# Designing a minibinder against a Sigma-70 family RNA polymerase sigma factor

A surface that mixes hydrocarbon and charge poses two chemical problems: covering nonpolar groups closely, and pairing charged groups or leaving them in water. The site considered here, on a Sigma-70 family RNA polymerase sigma factor from Spirosomataceae, is such a mixture, with valines, leucines and a phenylalanine among glutamates and arginines. All structures here are computed, so every effect on binding is a prediction rather than a measurement.

Target sequence, possibly one domain of the protein: MFEVIKDIEIWESFRNGDEDAYSILYREHVGAMYRYGMSLSSLSEYFVFDCIHDVFTEIWAKRATITTPTNIRSYLLKALKNRMQNQILRRESKFLPIKDGEFDELWEDSVSDEMAFFNNYGFSKEELVNKLIAQLPPRQQEALRLRFVEELEYSEVANVMSINRQSAQNLVVRAVEKLRKTFPSLNL

Starting binder, 90 residues: MFEELLRDLVRLLRENDGDDPETRRRAFNYVAALVKEADGRLNADEFAERLVDGLRRAGFSPRDVEKYRELFRGFYVATNILRFRNGELR

Predicted starting complex, target first:
């Protein structure tokens, strides 16, 4: 439990070679990076952890020259995404990423009725929502996870996804509309 | 009110098998009420930490604390997505 206002101070200590600050950055962000990385690819958790550790190795090596980001969380998530994409491209023949929007139309019809699914399998509302998110079109799923799972503001969602802010907001709205149409009776 | 609900949740989980379906249903109701009491003043990590602090003080093992942390975080996220769907969040 540490104050949010010290994020920049921890970053500056890390830039000056403070290994404790580097460890704090890792501990504070590895959870988010893992969740996001696992959501981007069907590859193993070992691949995701290797990429996370590559990101931290690189920022340590370049610590003196990195411009201080305005949002450390979104910077690290974007760095992870870029690292994962680069590694997949180097292996092109075996691990092609799903292209943006290519699955959107194919997945919309596979979502189960919420009431039958909820009642027949005993899933909690949390488990049902997680299954629904996983079945969303890839870009809508990514935007929704960044906005609500990682709690980034729309400008930072846009930054991680390399899109403009309005597009990030539209993706989230469309994702939630699919949840509403599929599960109109699911309430909290 | 938040601390009272948390104490009740912790007692429920302490005195019952957390995998029992009725216990799970009751626990979900307490967590939903706790999310409502937080009223957007906590982020997902802060919410989960506040709840697992109660479990930790009640003597739950570190393994159980981490299991419940992920569960509580997931409930908070799911609740906020549904609230956004319903027009209650931006």

The binder meets the target mainly through helix 4, with further contacts from helices 2 and 3. Each trial changes the binder and compares the result with the incumbent, the best design so far.

## Trial 1

Changing Val77 to Arg lowers predicted affinity sharply. Val77, in helix 4, rests against the target's Val149, whereas the variant has no reliable modeled position. A long, charged side chain probably suits this small nonpolar contact poorly.

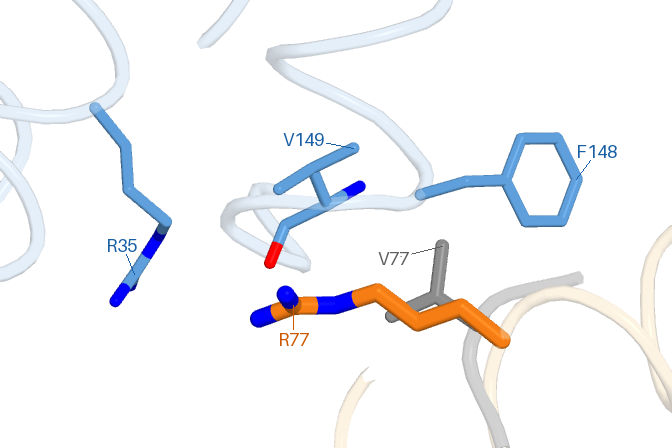
Val77 to Arg, overlaid on the incumbent's pose near target Arg35, Phe148 and Val149, with the old side chain gray, the new one orange and target residues blue. The close-ups each come from a single predicted structure, whose polar contacts are dashed; the text goes by what most predictions agree on, which may be fewer bonds.

## Trial 2

With Ile81 to Val, the design underperforms in silico by a wide margin. Ile81, in helix 4, lies against the target's Phe148. Valine is also nonpolar and branched but has one carbon fewer. The variant's placement is uncertain, but the loss suggests that reach matters here.

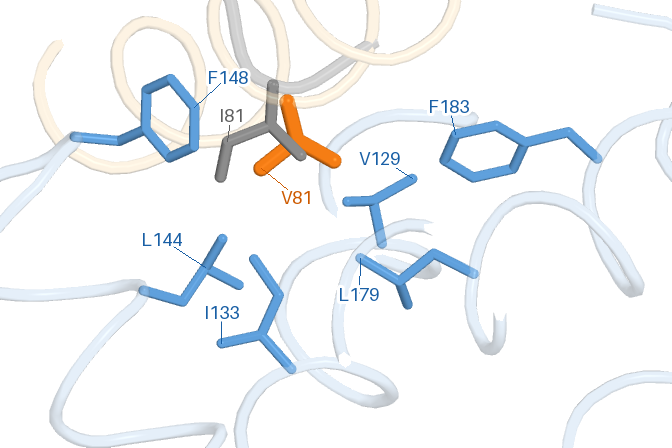
Ile81 to Val among target Val129, Ile133, Leu144 and Phe148.

## Trial 3

Ile81 to Gln and Phe84 to Glu together give much lower predicted affinity. Both original residues touch the target's Phe148, and Phe84 also covers its Val172 and Val176. No convincing complex emerges. Burying an amide and a carboxylate against hydrocarbon is probably costly, though their effects cannot be separated.

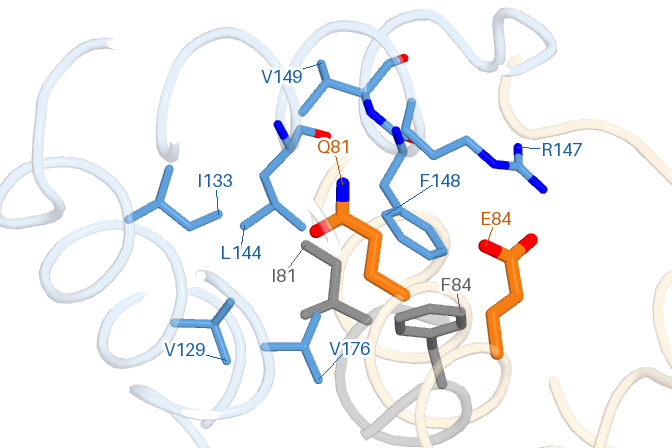
Ile81 to Gln and Phe84 to Glu, overlaid near target Val129, Phe148 and Val176.

## Trial 4

Gly74 to Pro greatly underperforms in silico. Glycine only grazes the target's Glu126, and the variant cannot be placed with confidence. Proline lacks the backbone NH used in helical hydrogen bonding, so it may distort helix 4.

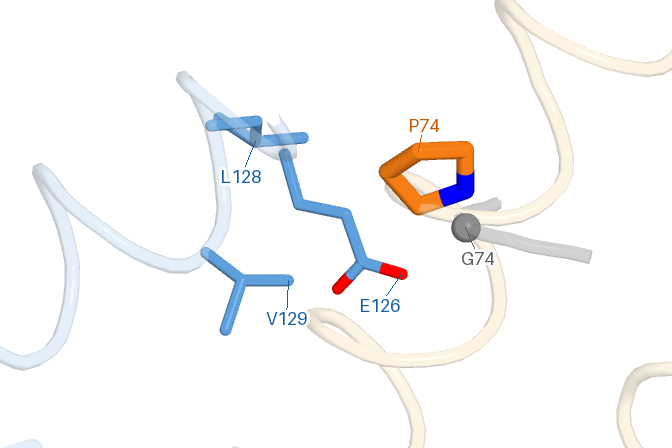
Gly74 to Pro beside target Glu126, Leu128 and Val129.

## Trial 5

Predicted affinity falls steeply when Ala78 to Pro accompanies Arg85 to His. Ala78 sits against the target's Glu126 and Val129. Arg85 lies along target Val176, Leu179 and Arg180 and hydrogen bonds to the backbone of Phe183 and Leu186. The variant's binding mode is unresolved; a kinked helix, histidine's shorter reach, or both could be responsible.

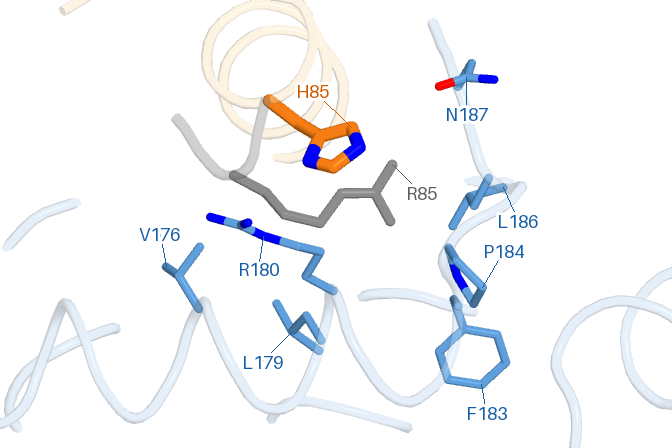
Arg85 to His, overlaid near target Val176, Leu179, Arg180 and Leu186.

## Trial 6

Arg24 to Glu underperforms in silico. From helix 2, Arg24 forms a salt bridge with the target's Glu127. The variant yields no dependable arrangement, but reversing the charge would be expected to replace attraction with repulsion.

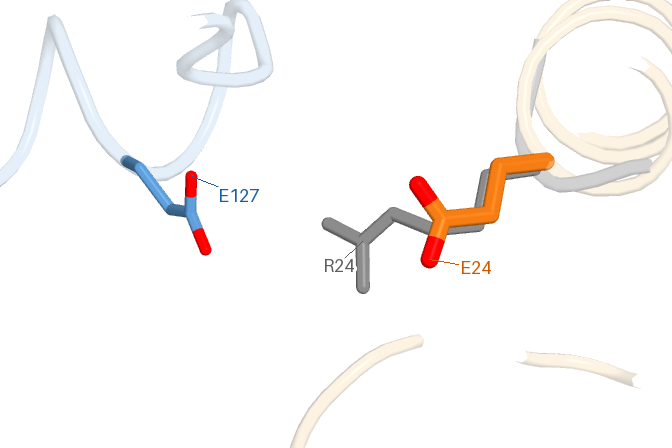
Arg24 to Glu, overlaid near target Glu127.

## Trial 7

For Asn86 to Tyr, predicted affinity is lower. Asn86, in helix 4, only brushes the target's Asn187. With no trustworthy model of the new complex, the contacts do not explain the loss.

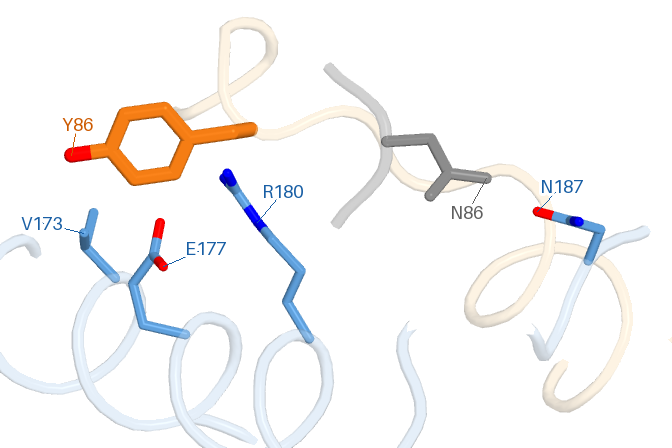
Asn86 to Tyr, overlaid near target Glu177, Arg180 and Asn187.

## Trial 8

Changing Leu82 to Arg makes the design underperform heavily in silico. Leu82, in helix 4, nestles among the target's Val129, Leu186 and Leu188, none of which can compensate a buried charge. That mismatch plausibly explains why the variant finds no well-defined position.

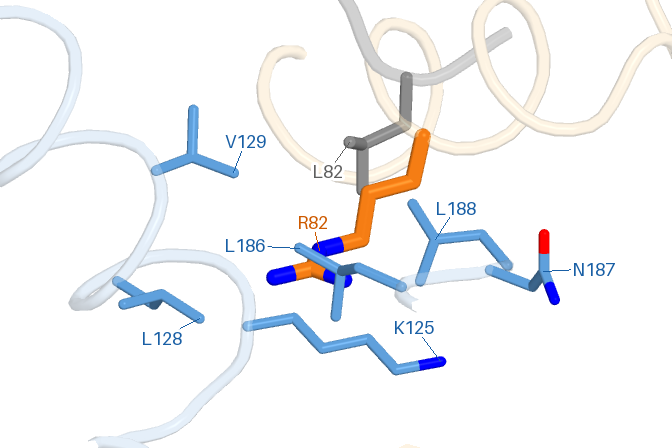
Leu82 to Arg, overlaid near target Val129, Leu186 and Leu188.

## Trial 9

Arg73 to Glu with Phe84 to Ile gives far lower predicted affinity. Arg73, in helix 4, hydrogen bonds to the backbone of target Val149 but lies near the like-charged target Arg35. Glutamate could relieve the repulsion while forfeiting the hydrogen bond, and isoleucine removes the ring that meets target Phe148. The new contacts are uncertain, and neither change can be singled out.

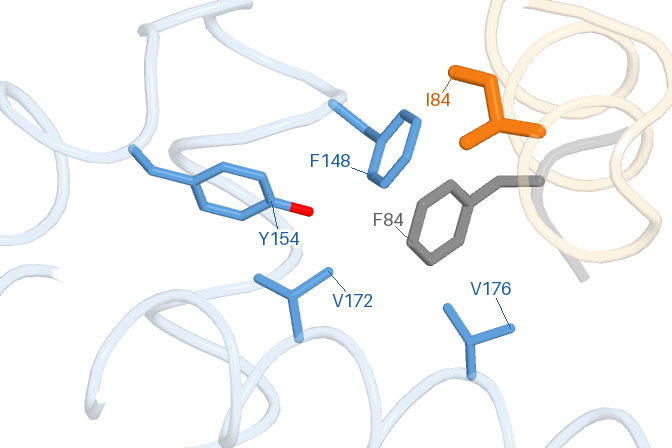
Phe84 to Ile, overlaid near target Phe148, Tyr154, Val172 and Val176.

## Trial 10

Combining Ala78 to Asp with Asn86 to Tyr lowers predicted affinity greatly. No reliable complex forms in the model. Tyr86 alone costs less, which implicates Asp78: it probably puts a carboxylate beside the target's acidic Glu126 and nonpolar Val129, where alanine's methyl group fits.

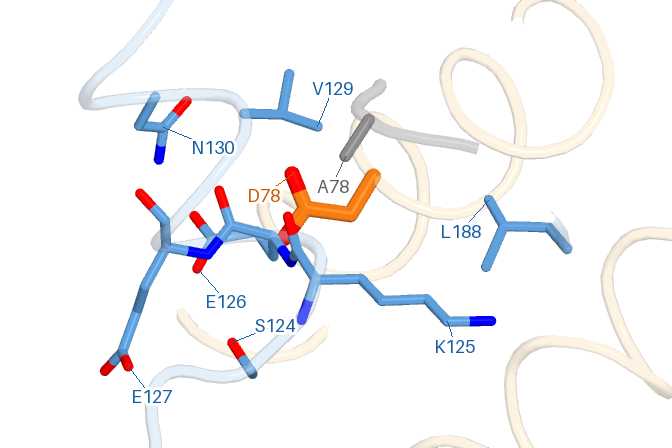
Ala78 to Asp, overlaid near target Glu126, Glu127 and Val129.

## Trial 11

Leu51 to Val outperforms the incumbent in silico. Neither residue at this helix 3 position keeps steady contact with the target, yet the interface shifts. Binder Phe28 gains contact with target Lys125 and Glu126, and the Phe84 backbone hydrogen bonds to target Arg180. Binder Arg85 loses contact with target Val176 and its hydrogen bonds to Phe183 and Leu186.

The smaller side chain may let the binder's helices settle differently, although the contacts do not establish a cause. Val51 is carried forward in the new incumbent.

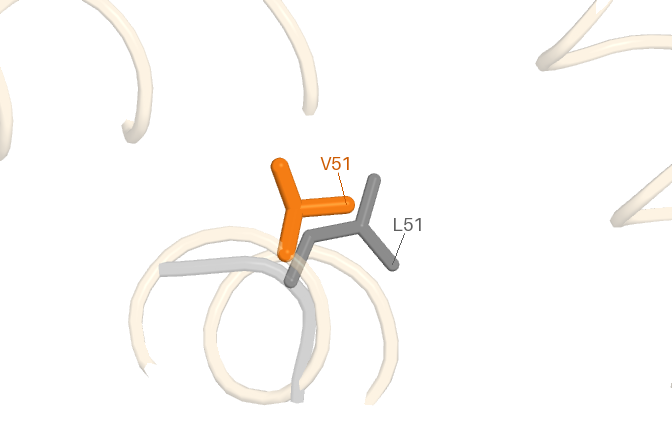
Leu51 to Val, with no target residue close enough to be drawn.

## Trial 12

On this incumbent, Gly74 to Arg gives much lower predicted affinity. Glycine scarcely reaches the target's Glu126. Arginine could in principle pair with that acid, but the variant has no credible placement, and the contacts leave the loss unexplained.

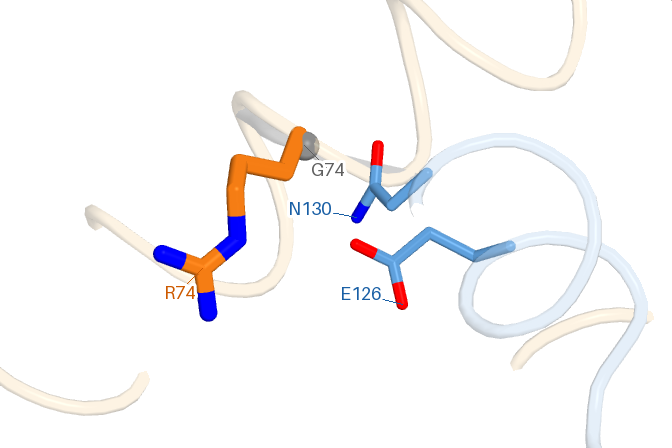
Gly74 to Arg, overlaid near target Glu126 and Asn130.

## Trial 13

Gly74 to Lys underperforms markedly in silico. Lysine offers another flexible positive charge where glycine skims the target's Glu126, and again the complex is poorly defined. A nearby opposite charge does not guarantee a gain.

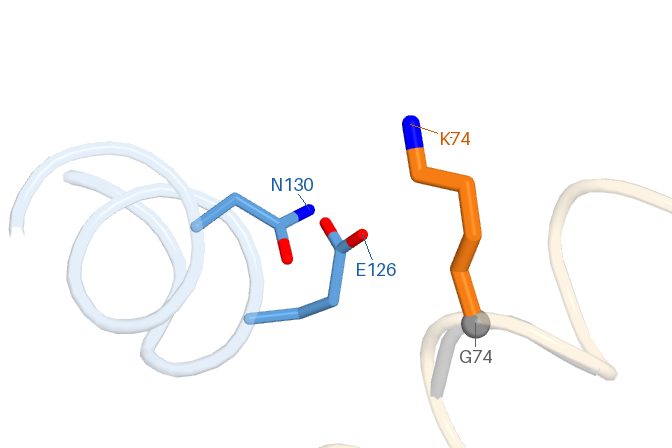
Gly74 to Lys, overlaid near target Glu126 and Asn130.

## Trial 14

Gly74 to Ile together with Phe84 to Glu sends predicted affinity far below the incumbent's. Phe84 now contacts the target's Phe148 and Val176, with a backbone hydrogen bond to Arg180. The variant cannot be positioned reliably. Charge on that nonpolar patch is a likely cost, but added bulk near target Glu126 may contribute.

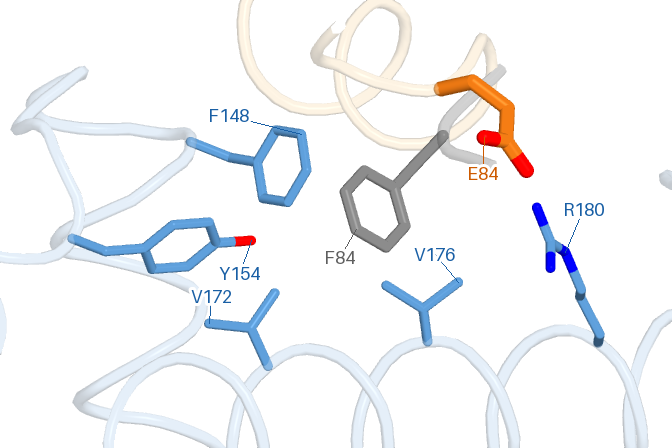
Phe84 to Glu, overlaid near target Phe148, Val176 and Arg180.

## Trial 15

Phe84 to Leu, on its own, underperforms severely in silico. Leucine keeps the nonpolar character but gives no convincing complex. The target's Phe148 and Val176 appear to need the breadth or flat shape of the ring, a reading consistent with the paired changes that put isoleucine or glutamate here.

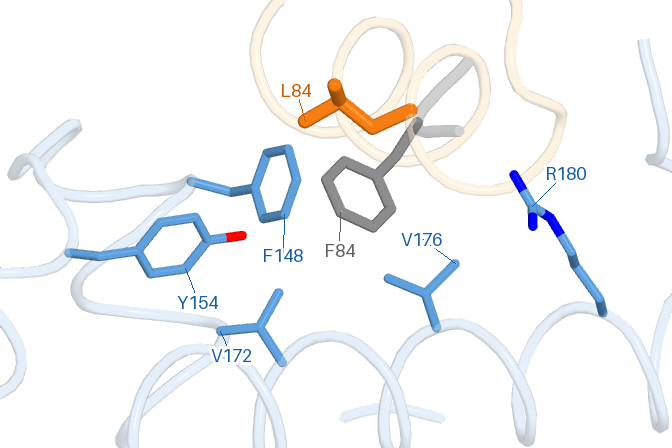
Phe84 to Leu, overlaid near target Phe148, Tyr154, Val172 and Val176.

## Trial 16

With Glu46 to Arg and Arg85 to Met, predicted affinity is higher. Glu46, in helix 3, has no steady partner, whereas Arg46 forms a salt bridge with the target's Glu3. In the incumbent, Arg85 sits near the like-charged target Arg180. Met85 removes that repulsion, lies against target Val176, Leu179 and Arg180, and hydrogen bonds to Arg180 through its backbone.

Elsewhere, binder Phe28 reaches target Leu188 and Ile81 reaches target Val129, while Phe84 loses its hydrogen bond and Leu89 leaves target Tyr154. Both changes plausibly help, but neither is tested alone. Both enter the new incumbent.

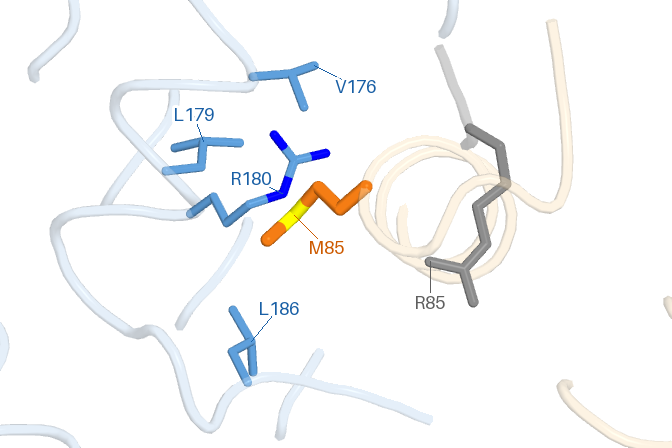
Arg85 to Met near target Val176, Leu179, Arg180 and Leu186, with the earlier binder overlaid on the new pose.

## Trial 17

Arg24 to Gln underperforms the incumbent in silico. Arg24 now makes only slight contact with the target's Glu127, and glutamine makes no steady contact, although binder Met85 gains one with target Leu186. Since glutamate also loses here, the positive charge may help even without a firm salt bridge.

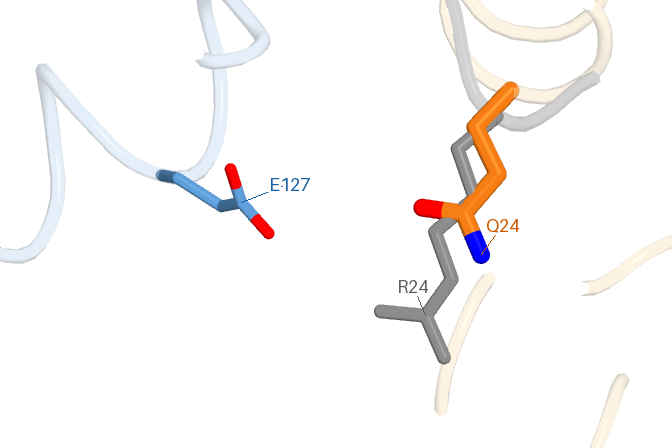
Arg24 to Gln near target Glu127.

## Trial 18

Gly74 to Arg, now alongside Arg46 and Met85, leaves predicted affinity essentially unchanged. Where glycine grazes the target's Glu126, arginine lies against it and forms a salt bridge. The cost of desolvating and ordering the side chain may offset that gain. The contrast with trial 12 suggests that tolerance here depends on the rest of the interface. The incumbent keeps Gly74.

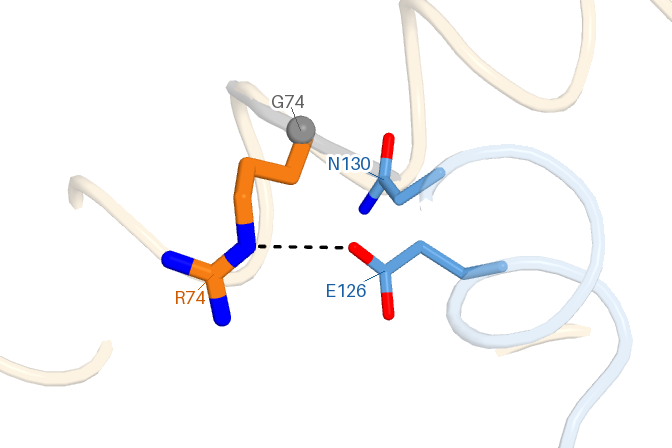
Gly74 to Arg beside target Glu126 and Asn130.

## What the target wants from a binder

The best design comes from trial 16 and carries Leu51 to Val, Glu46 to Arg and Arg85 to Met. Its predicted affinity is far higher than the starting design's, and its interface is modeled with confidence.

Final sequence: MFEELLRDLVRLLRENDGDDPETRRRAFNYVAALVKEADGRLNADRFAERVVDGLRRAGFSPRDVEKYRELFRGFYVATNILRFMNGELR

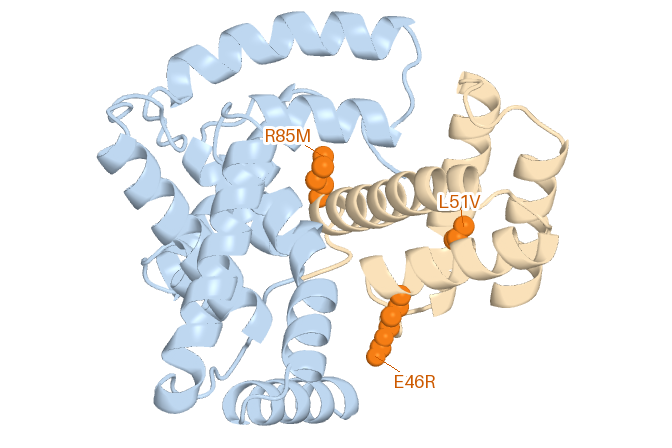
The final complex, with the target pale blue, the binder pale orange and side chains that differ from the start as orange spheres.

The predictions favor a closely fitted nonpolar face on helix 4. Val77 meets target Val149, the small Ala78 fits against target Glu126 and Val129, and Ile81 spans target Val129 and Phe148. Leu82 sits among target Val129, Leu186 and Leu188, and the Phe84 ring covers target Phe148, Val172 and Val176. Phe28 extends this face from helix 2, though it is never varied.

Around that core, the predictions favor Arg24 near target Glu127, valine at position 51, and the combination of Arg46 facing target Glu3 with neutral Met85 beside target Arg180. Nothing tried improves on Gly74 or Asn86. They disfavor charge on the nonpolar face, proline in helix 4, and smaller side chains at positions 81 and 84, even hydrophobic ones.